A binder for this site has to cover a mixed surface, where greasy and aromatic side chains lie among lysines, arginines and exposed backbone groups. It must bury the first kind without leaving the others short of polar partners. The target is the protein component of ribonuclease P from Cytophagales, and the starting binder is a helical miniprotein of 79 residues. Every structure and every claim about binding here comes from computed predictions, not measurements.

Target: MTDRRYTLSKNERLCGKKNIQELFNEGSSFYFFPFKVYYSFNKNKTEGDHCALFTVPKRLFSKAVDRNLLKRKIKEAYRLNKPQFYNIPTSRPINIAYIYTARKMLNYSDIESSMIRCQKKLADNILNAQNDEEKN

Starting binder: SAFERASEYIYERLRPRLLARLNEVPDGEETDERQARLMAIINDVFSPFVRLAEGVARMLAAGHTEAEAREWIDESLAQ

Modelled complex:
């Protein structure tokens, strides 16, 4: 039985050239090992789910099975911890990219610990950005 | 840190390459094949990051300056 607060639906996948271009052209970023994280407010929507993509560069892990396993661990850590991020009110949906940057495949507990910190940092950055916009 | 600043420089130099490569994908209907192409571009553009970051770490440990590391990054990406 699936609790929808902890799922990662098709609507939560960051898709489309325009959305991806917008994220990397105009988005902000930060680094928490092993992730480089990019994020932006979605300029094309005022409502809907936050969207994320997860990438494991091919040069780090040449075997597809290893990249898929790692991507699965990253997605699971994201979905299981997203309620703390999703509960932050935002003026628009957020687009996010997680880029894995370590040569070693970390175990799940290290991936999850880093994801929780990434989600907290992201929430803080979003709240600060919205507060700055309101002041101005 | 010097390493963190140099790592951010790598990302800054990769970003224009990413945007140029993404722009090569024609506008059109969103399909699984098209999304896979976009993801492959992201993977390809960021794939040199770990090698470059390791090179920077070695240069800084050997006493090179951040300016020298940035120049080496530029030369490495120009190839």
């Amino acid at each position: 039985m699936t609790d929808r607060r902890y799922t990662l639906s098709k609507n939560e996948r960051l898709c489309g050239k325009k959305n991806i271009q917008e994220l990397f052209n105009e988005g902000s970023s930060f680094y928490f090992f092993p992730f480089k994280v990019y994020y932006s407010f979605n300029k094309n929507k005022t409502e809907g789910d936050h969207c994320a993509l997860f990438t494991v560069p091919k040069r780090l892990f040449s075997k597809a099975v290893d990249r898929n396993l790692l991507k699965r661990k990253i997605k699971e850590a994201y979905r299981l911890n997203k309620p703390q991020f999703y509960n932050i009110p935002t003026s628009r949906p957020i687009n996010i990219a997680y880029i894995y940057t370590a040569r070693k495949m970390l175990n799940y507990s290290d991936i999850e610990s880093s994801m929780i910190r990434c989600q907290k940092k992201l929430a803080d950055n979003i709240l600060n950005a919205q507060n700055d916009e309101e002041k101005n | 840190s010097a390493f963190e600043r140099a790592s951010e420089y790598i990302y800054e130099r990769l970003r224009p390459r990413l945007l140029a490569r993404l722009n090569e994908v024609p506008d059109g209907e969103e399909t699984d094949e098209r999304q896979a192409r976009l993801m492959a571009i992201i993977n390809d553009v960021f794939s040199p990051f770990v090698r470059l970051a390791e090179g920077v770490a070695r240069m800084l440990a050997a006493g090179h300056t951040e300016a020298e590391a940035r120049e080496w990054i530029d030369e490495s990406l120009a190839q």

All substitutions are in the binder, and each design is built on and compared with the current lead, initially the starting binder.

## Design 1

Q: Binder Glu8 forms a salt bridge with target Lys36, and binder Arg15 hydrogen-bonds to the backbone of target Asn25. What do E8R and R15F do?

A: They are expected to reduce affinity sharply. Phe15 rests on target Phe24, but Arg8 finds no stable partner. Losing both polar links probably outweighs the aromatic contact.

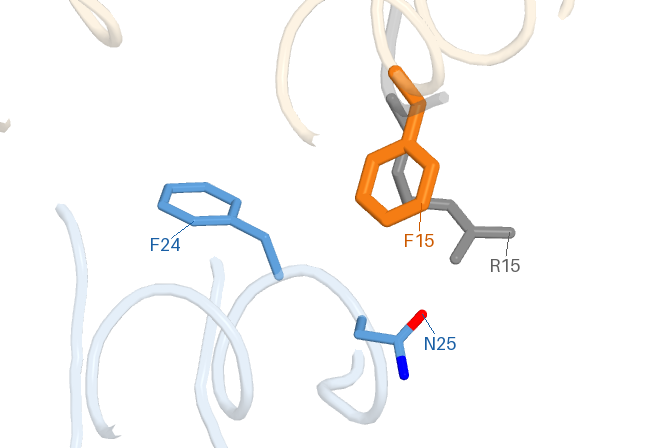
R15F near target Phe24 and Asn25, with the old side chain gray, the new one orange and target residues blue. Only one of the repeated predictions is pictured each time, with dashes for its possible hydrogen bonds; some don't hold up in repeat predictions, and the text doesn't count them.

## Design 2

Q: Binder Leu38 lies against target Gly16, Lys17 and Ile20, while binder Arg51 grazes target Arg103. How do L38W and R51Q fare?

A: The design ranks about the same, so the lead stays. Trp38 covers the same three residues, and Gln51 hydrogen-bonds to target Arg59. Position 38 apparently has room for a larger hydrophobe.

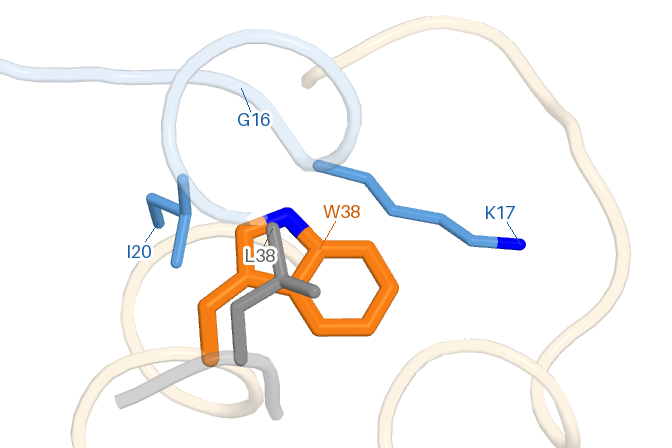
L38W beside target Gly16, Lys17 and Ile20.

## Design 3

Q: Binder Glu8 pairs with target Lys36, Leu19 touches target Phe24 and Asn25, and Gln35 hydrogen-bonds to the target backbone at Leu14 and Gly16. What follows from E8S, L19M and Q35E?

A: The design ranks worse. Met19 adds target Gln21, but Ser8 hardly reaches Lys36 and Glu35 loses the Leu14 bond. Unlike glutamine, a charged glutamate cannot donate a hydrogen bond, which may contribute.

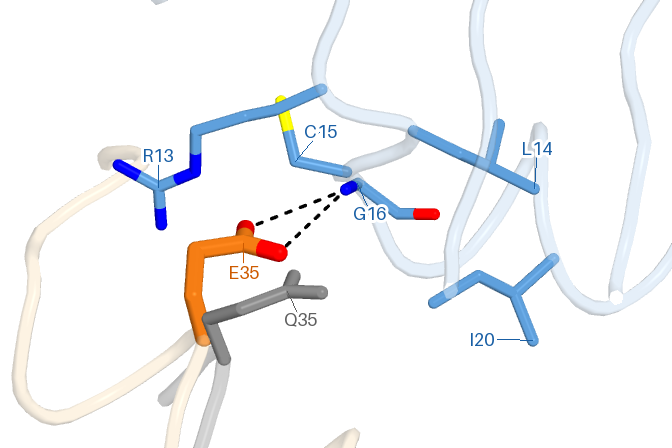
Q35E with target Arg13, Leu14, Cys15, Gly16 and Ile20.

## Design 4

Q: Binder Arg15 bonds to target Asn25, Leu18 leans on target Phe24, and Ser47 hydrogen-bonds to target Arg59. What about R15P, L18A and S47G?

A: Binding is much less likely, by the model. Pro15 and Ala18 make no lasting contact, and Gly47 only brushes target Pro57. Proline and glycine may also destabilize the two interface helices.

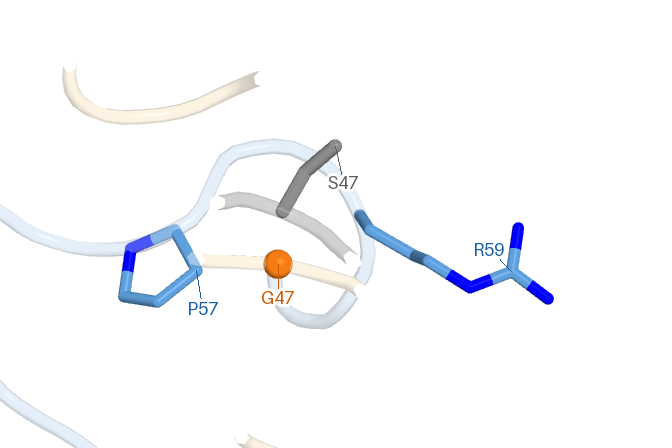
S47G near target Pro57 and Arg59.

## Design 5

Q: Binder Phe46 sits against target Phe24, Tyr38 and Ile99, Arg15 bonds to target Asn25, and Arg51 skims target Arg103. How does R15E with F46L and R51K compare?

A: It ranks worse. Glu15 switches to a hydrogen bond with target Tyr38, Lys51 stays marginal, and Leu46 keeps only Ile99. Leucine probably fills this aromatic patch less well.

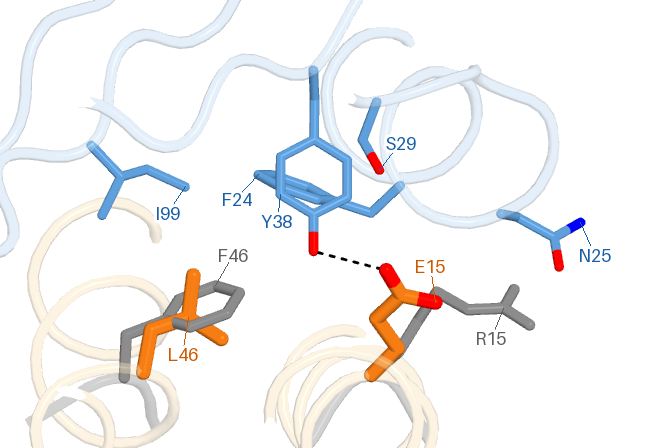
R15E and F46L with target Phe24, Asn25, Ser29, Tyr38 and Ile99.

## Design 6

Q: Binder Tyr11 touches target Lys36, Leu38 covers target Gly16, Lys17 and Ile20, and Glu54 pairs with target Arg103. What do Y11K, L38A and E54Q bring?

A: The design ranks far worse, and no reliable bound arrangement emerges. Added positive charge near Lys36, a smaller hydrophobe and a neutralized acid are all plausible causes, but no contacts are available to distinguish them.

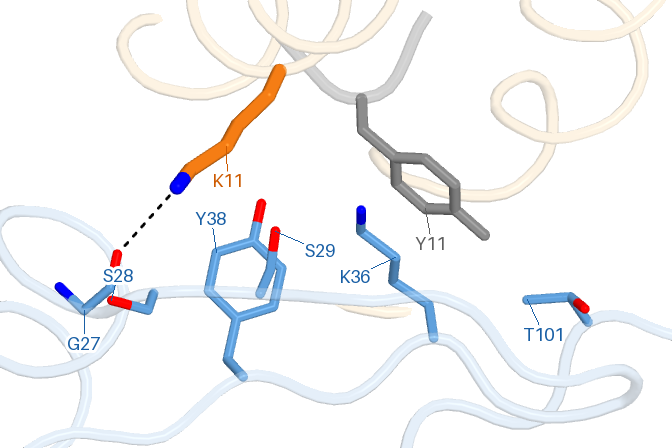
Y11K with target Gly27, Ser28, Ser29, Lys36, Tyr38 and Thr101.

## Design 7

Q: Binder Arg15 bonds to target Asn25, Leu22 meets target Ile20 and Gln21, and loop residue Val25 makes a backbone hydrogen bond to target Lys17. What is the effect of R15E, L22I and V25S?

A: A large drop in affinity is expected. The binder cannot be placed with confidence, so contacts offer no explanation.

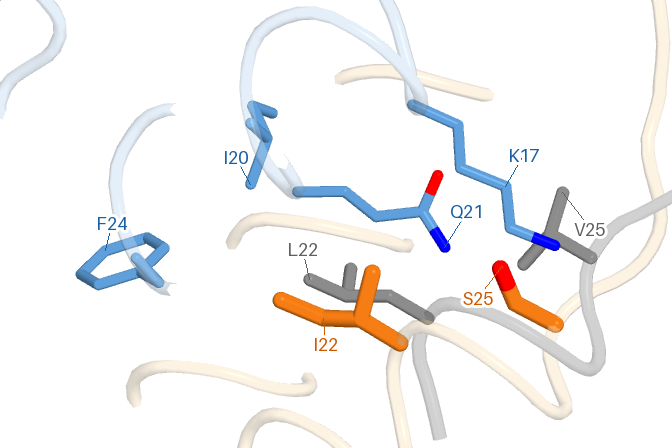
L22I and V25S near target Lys17, Ile20, Gln21 and Phe24.

## Design 8

Q: Binder Glu8 and Tyr11 both meet target Lys36, and Leu22 touches target Ile20 and Gln21. Where do E8D, Y11Q and L22T leave the design?

A: It ranks roughly level and does not replace the lead. Asp8 keeps the salt bridge, Gln11 touches target Lys36 and Tyr38, and Thr22 trades Ile20 for a hydrogen bond to Gln21. Gains and losses seem to balance.

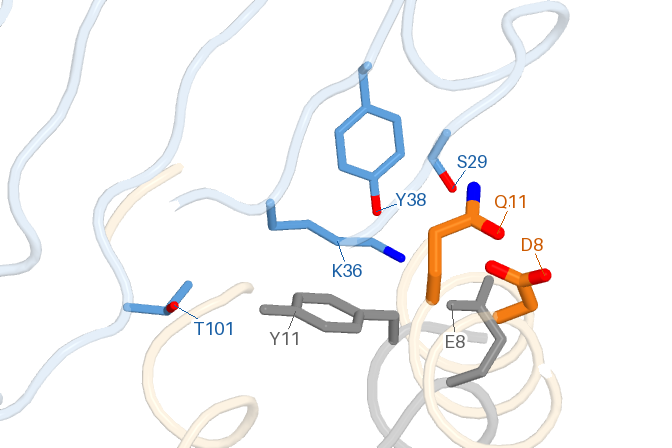
Y11Q and E8D with target Ser29, Lys36, Tyr38 and Thr101.

## Design 9

Q: Binder Asn43 hydrogen-bonds to target Thr55 and touches Pro57, while binder Val50 nestles against target Leu60, Thr101 and Arg103. What happens with N43F and V50I?

A: The design is less likely to bind, by the model. Phe43 spreads over target Val56 through Arg59, and Ile50 adds target Ala102. The extra contact may not repay the lost hydrogen bond.

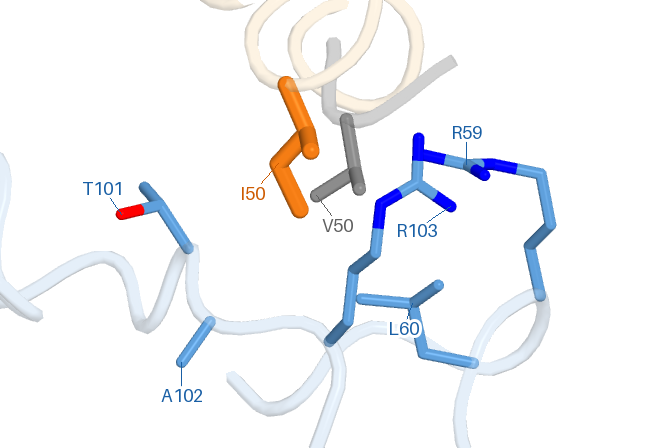
V50I among target Arg59, Leu60, Thr101, Ala102 and Arg103.

## Design 10

Q: Binder Arg15 and Leu19 both meet target Asn25, Leu19 also touches target Phe24, and Asn23 grazes target Lys17 and Gln21. How do R15K, L19F and N23L perform?

A: They rank far worse. Lys15 bonds to the Phe24 backbone, Phe19 contacts Gln21, Phe24 and Asn25, and Leu23 has no steady partner. These modest shifts do not explain so large a fall.

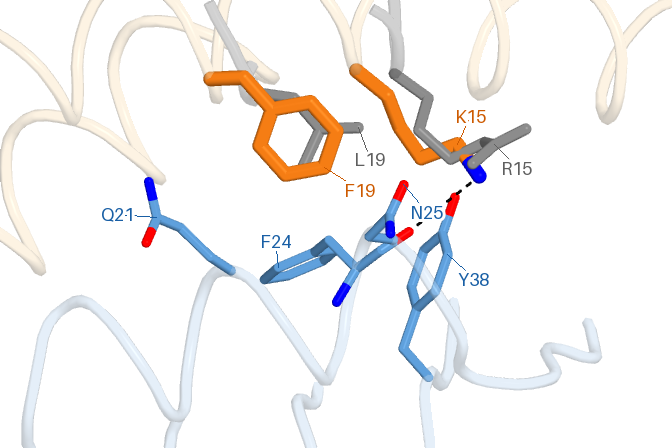
L19F and R15K with target Gln21, Phe24, Asn25 and Tyr38.

## Design 11

Q: Binder Leu38 covers target Gly16, Lys17 and Ile20, Phe49 touches target Thr101, and Val50 meets target Leu60, Thr101 and Arg103. What comes of L38P, F49V and V50L?

A: They are expected to reduce affinity. Pro38 retains only Ile20, Val49 loses contact, and Leu50 retains only Arg103. Binder Gln35 also loses its bond to target Gly16, perhaps because proline distorts the second helix.

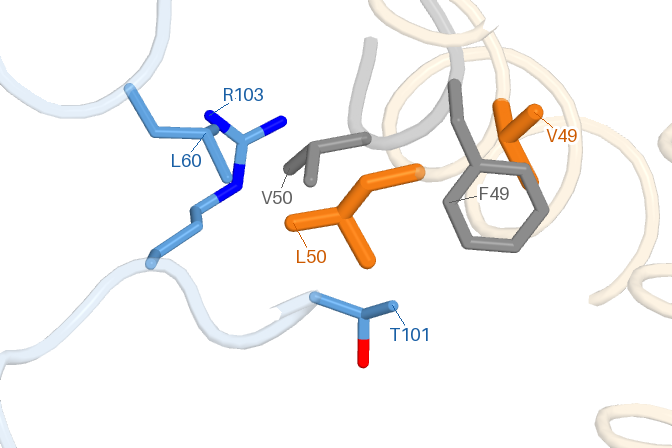
V50L and F49V near target Leu60, Thr101 and Arg103.

## Design 12

Q: Binder Tyr11 rests on target Lys36, and Leu19 on target Phe24 and Asn25. What do Y11F and L19M do?

A: The design ranks better and becomes the current lead. Both residues keep their partners, with Phe11 adding target Tyr31 and Met19 adding target Gln21. Broader packing probably helps, though L19M also appears in the lower-ranked Design 3 and cannot be credited alone.

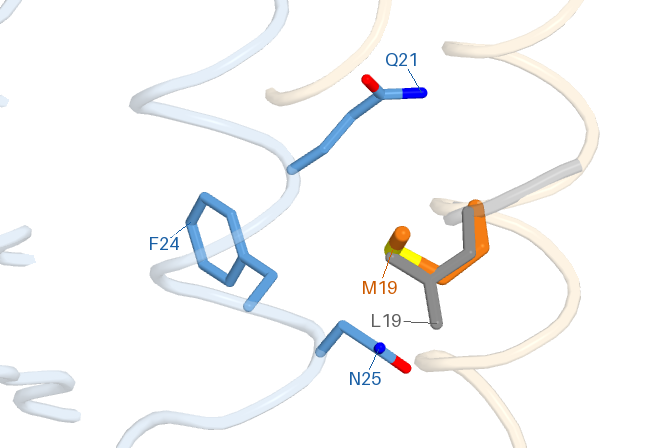
L19M beside target Gln21, Phe24 and Asn25.

## Design 13

Q: Binder Phe11 now touches target Tyr31 and Lys36, and Met39 touches target Leu53. How do F11L and M39F fare?

A: By the model, binding becomes far less likely. Leu11 exchanges Tyr31 for target Tyr38, and Phe39 adds target Ile20. Binder Glu8 loses its salt bridge and Phe46 loses Tyr38, suggesting that the substitutions disturb how the helices sit.

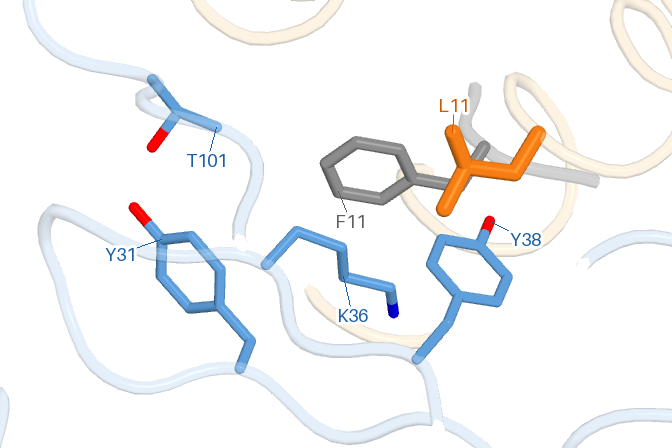
F11L with target Tyr31, Lys36, Tyr38 and Thr101.

## Design 14

Q: Binder Met19 spans target Gln21, Phe24 and Asn25, while Gln35 bonds to the target backbone at Leu14 and Gly16. What follows from M19N and Q35F?

A: The pair ranks worse. Asn19 gives up its packing for a hydrogen bond to Asn25, and Phe35 lies on target Arg13 and Cys15 without either backbone bond. Each position plausibly receives the opposite of the chemistry it prefers.

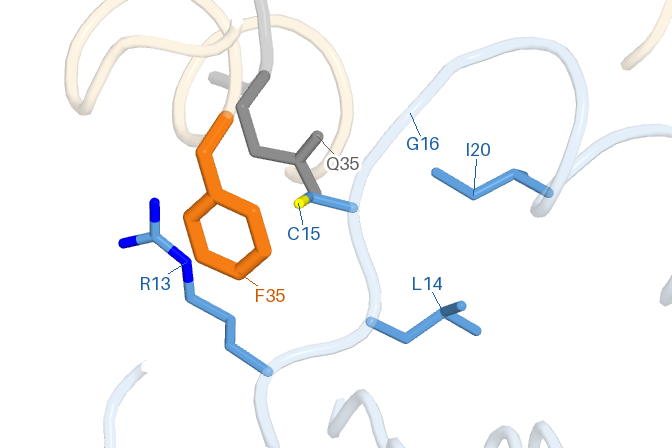
Q35F with target Arg13, Leu14, Cys15, Gly16 and Ile20.

## Design 15

Q: Binder Gln35 bonds to target Leu14 and Gly16, and Val50 contacts target Leu60 and Thr101 through Arg103. What about Q35N and V50A?

A: Lower affinity is expected. Asn35 keeps the Gly16 bond but not the one to Leu14, and Ala50 touches only Thr101. Both side chains are probably too short.

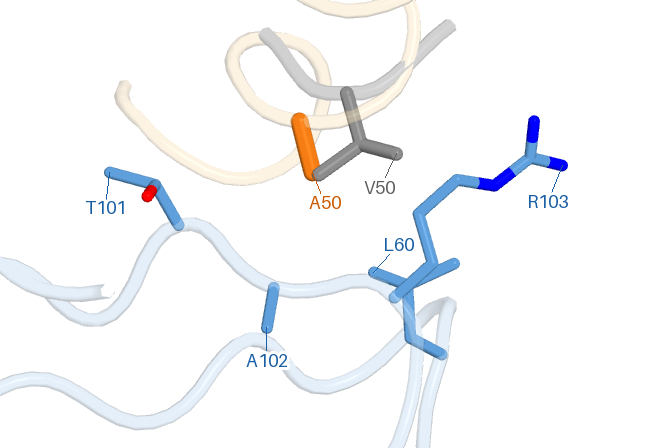
V50A near target Leu60, Thr101, Ala102 and Arg103.

## Design 16

Q: Binder Ser7 has no stable target partner, Ser47 rests on target Arg59, and Phe49 on target Thr101. What do S7Q, S47N and F49Y bring?

A: They are expected to enhance affinity, and the design becomes the current lead. Gln7 joins binder Phe3 and Glu4 against target Tyr31, Asn47 hydrogen-bonds to the target backbone at Lys58 and Arg59, and Tyr49 moves to target Lys36. Together these gains seem to outweigh the loss of the binder's Glu8 salt bridge.

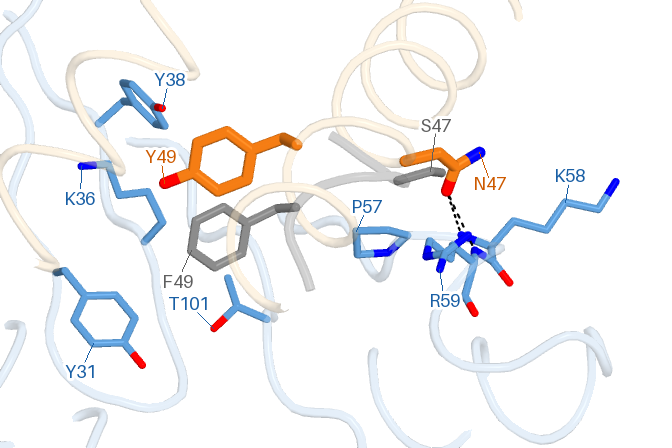
S47N and F49Y with target Tyr31, Lys36, Tyr38, Pro57, Lys58, Arg59 and Thr101.

## What the target wants

Design 16 is the best overall, carrying S7Q, Y11F, L19M, S47N and F49Y. It ranks far better than the start, and its interface is predicted with confidence.

Final binder: SAFERAQEYIFERLRPRLMARLNEVPDGEETDERQARLMAIINDVFNPYVRLAEGVARMLAAGHTEAEAREWIDESLAQ

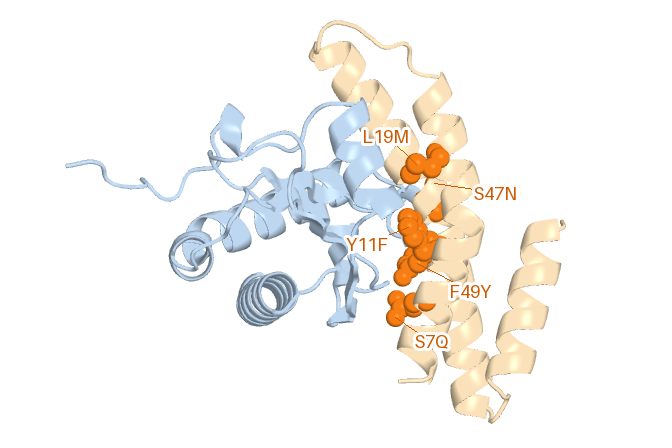
The final complex, with the target pale blue, the binder pale orange and side chains that differ from the start as orange spheres.

Because substitutions always come in groups, preferences at single positions remain inferences. The predictions favor a hydrophobic center around target Ile20, Phe24, Tyr38 and Ile99, covered by binder Phe11, Leu18, Met19, Leu38, Ile42 and Phe46. Valine appears the best fit at binder position 50, since designs with larger or smaller residues there rank worse.

Around that center, they favor amides at binder positions 35, 43 and 47 that hydrogen-bond to exposed target backbone, along with Arg15, which every attempt to replace leaves in a lower-ranked design. Binder Gln7 and Tyr49 extend the packing to target Tyr31 and Lys36. Binder Asp27 and Glu54 keep their pairing with target Lys17 and Arg103, whereas the Glu8 salt bridge proves dispensable in the final model.

The predictions disfavor proline or glycine in the interface helices, added positive charge near target Lys36, smaller side chains in the hydrophobic center, and aromatic rings in place of the hydrogen-bonding amides.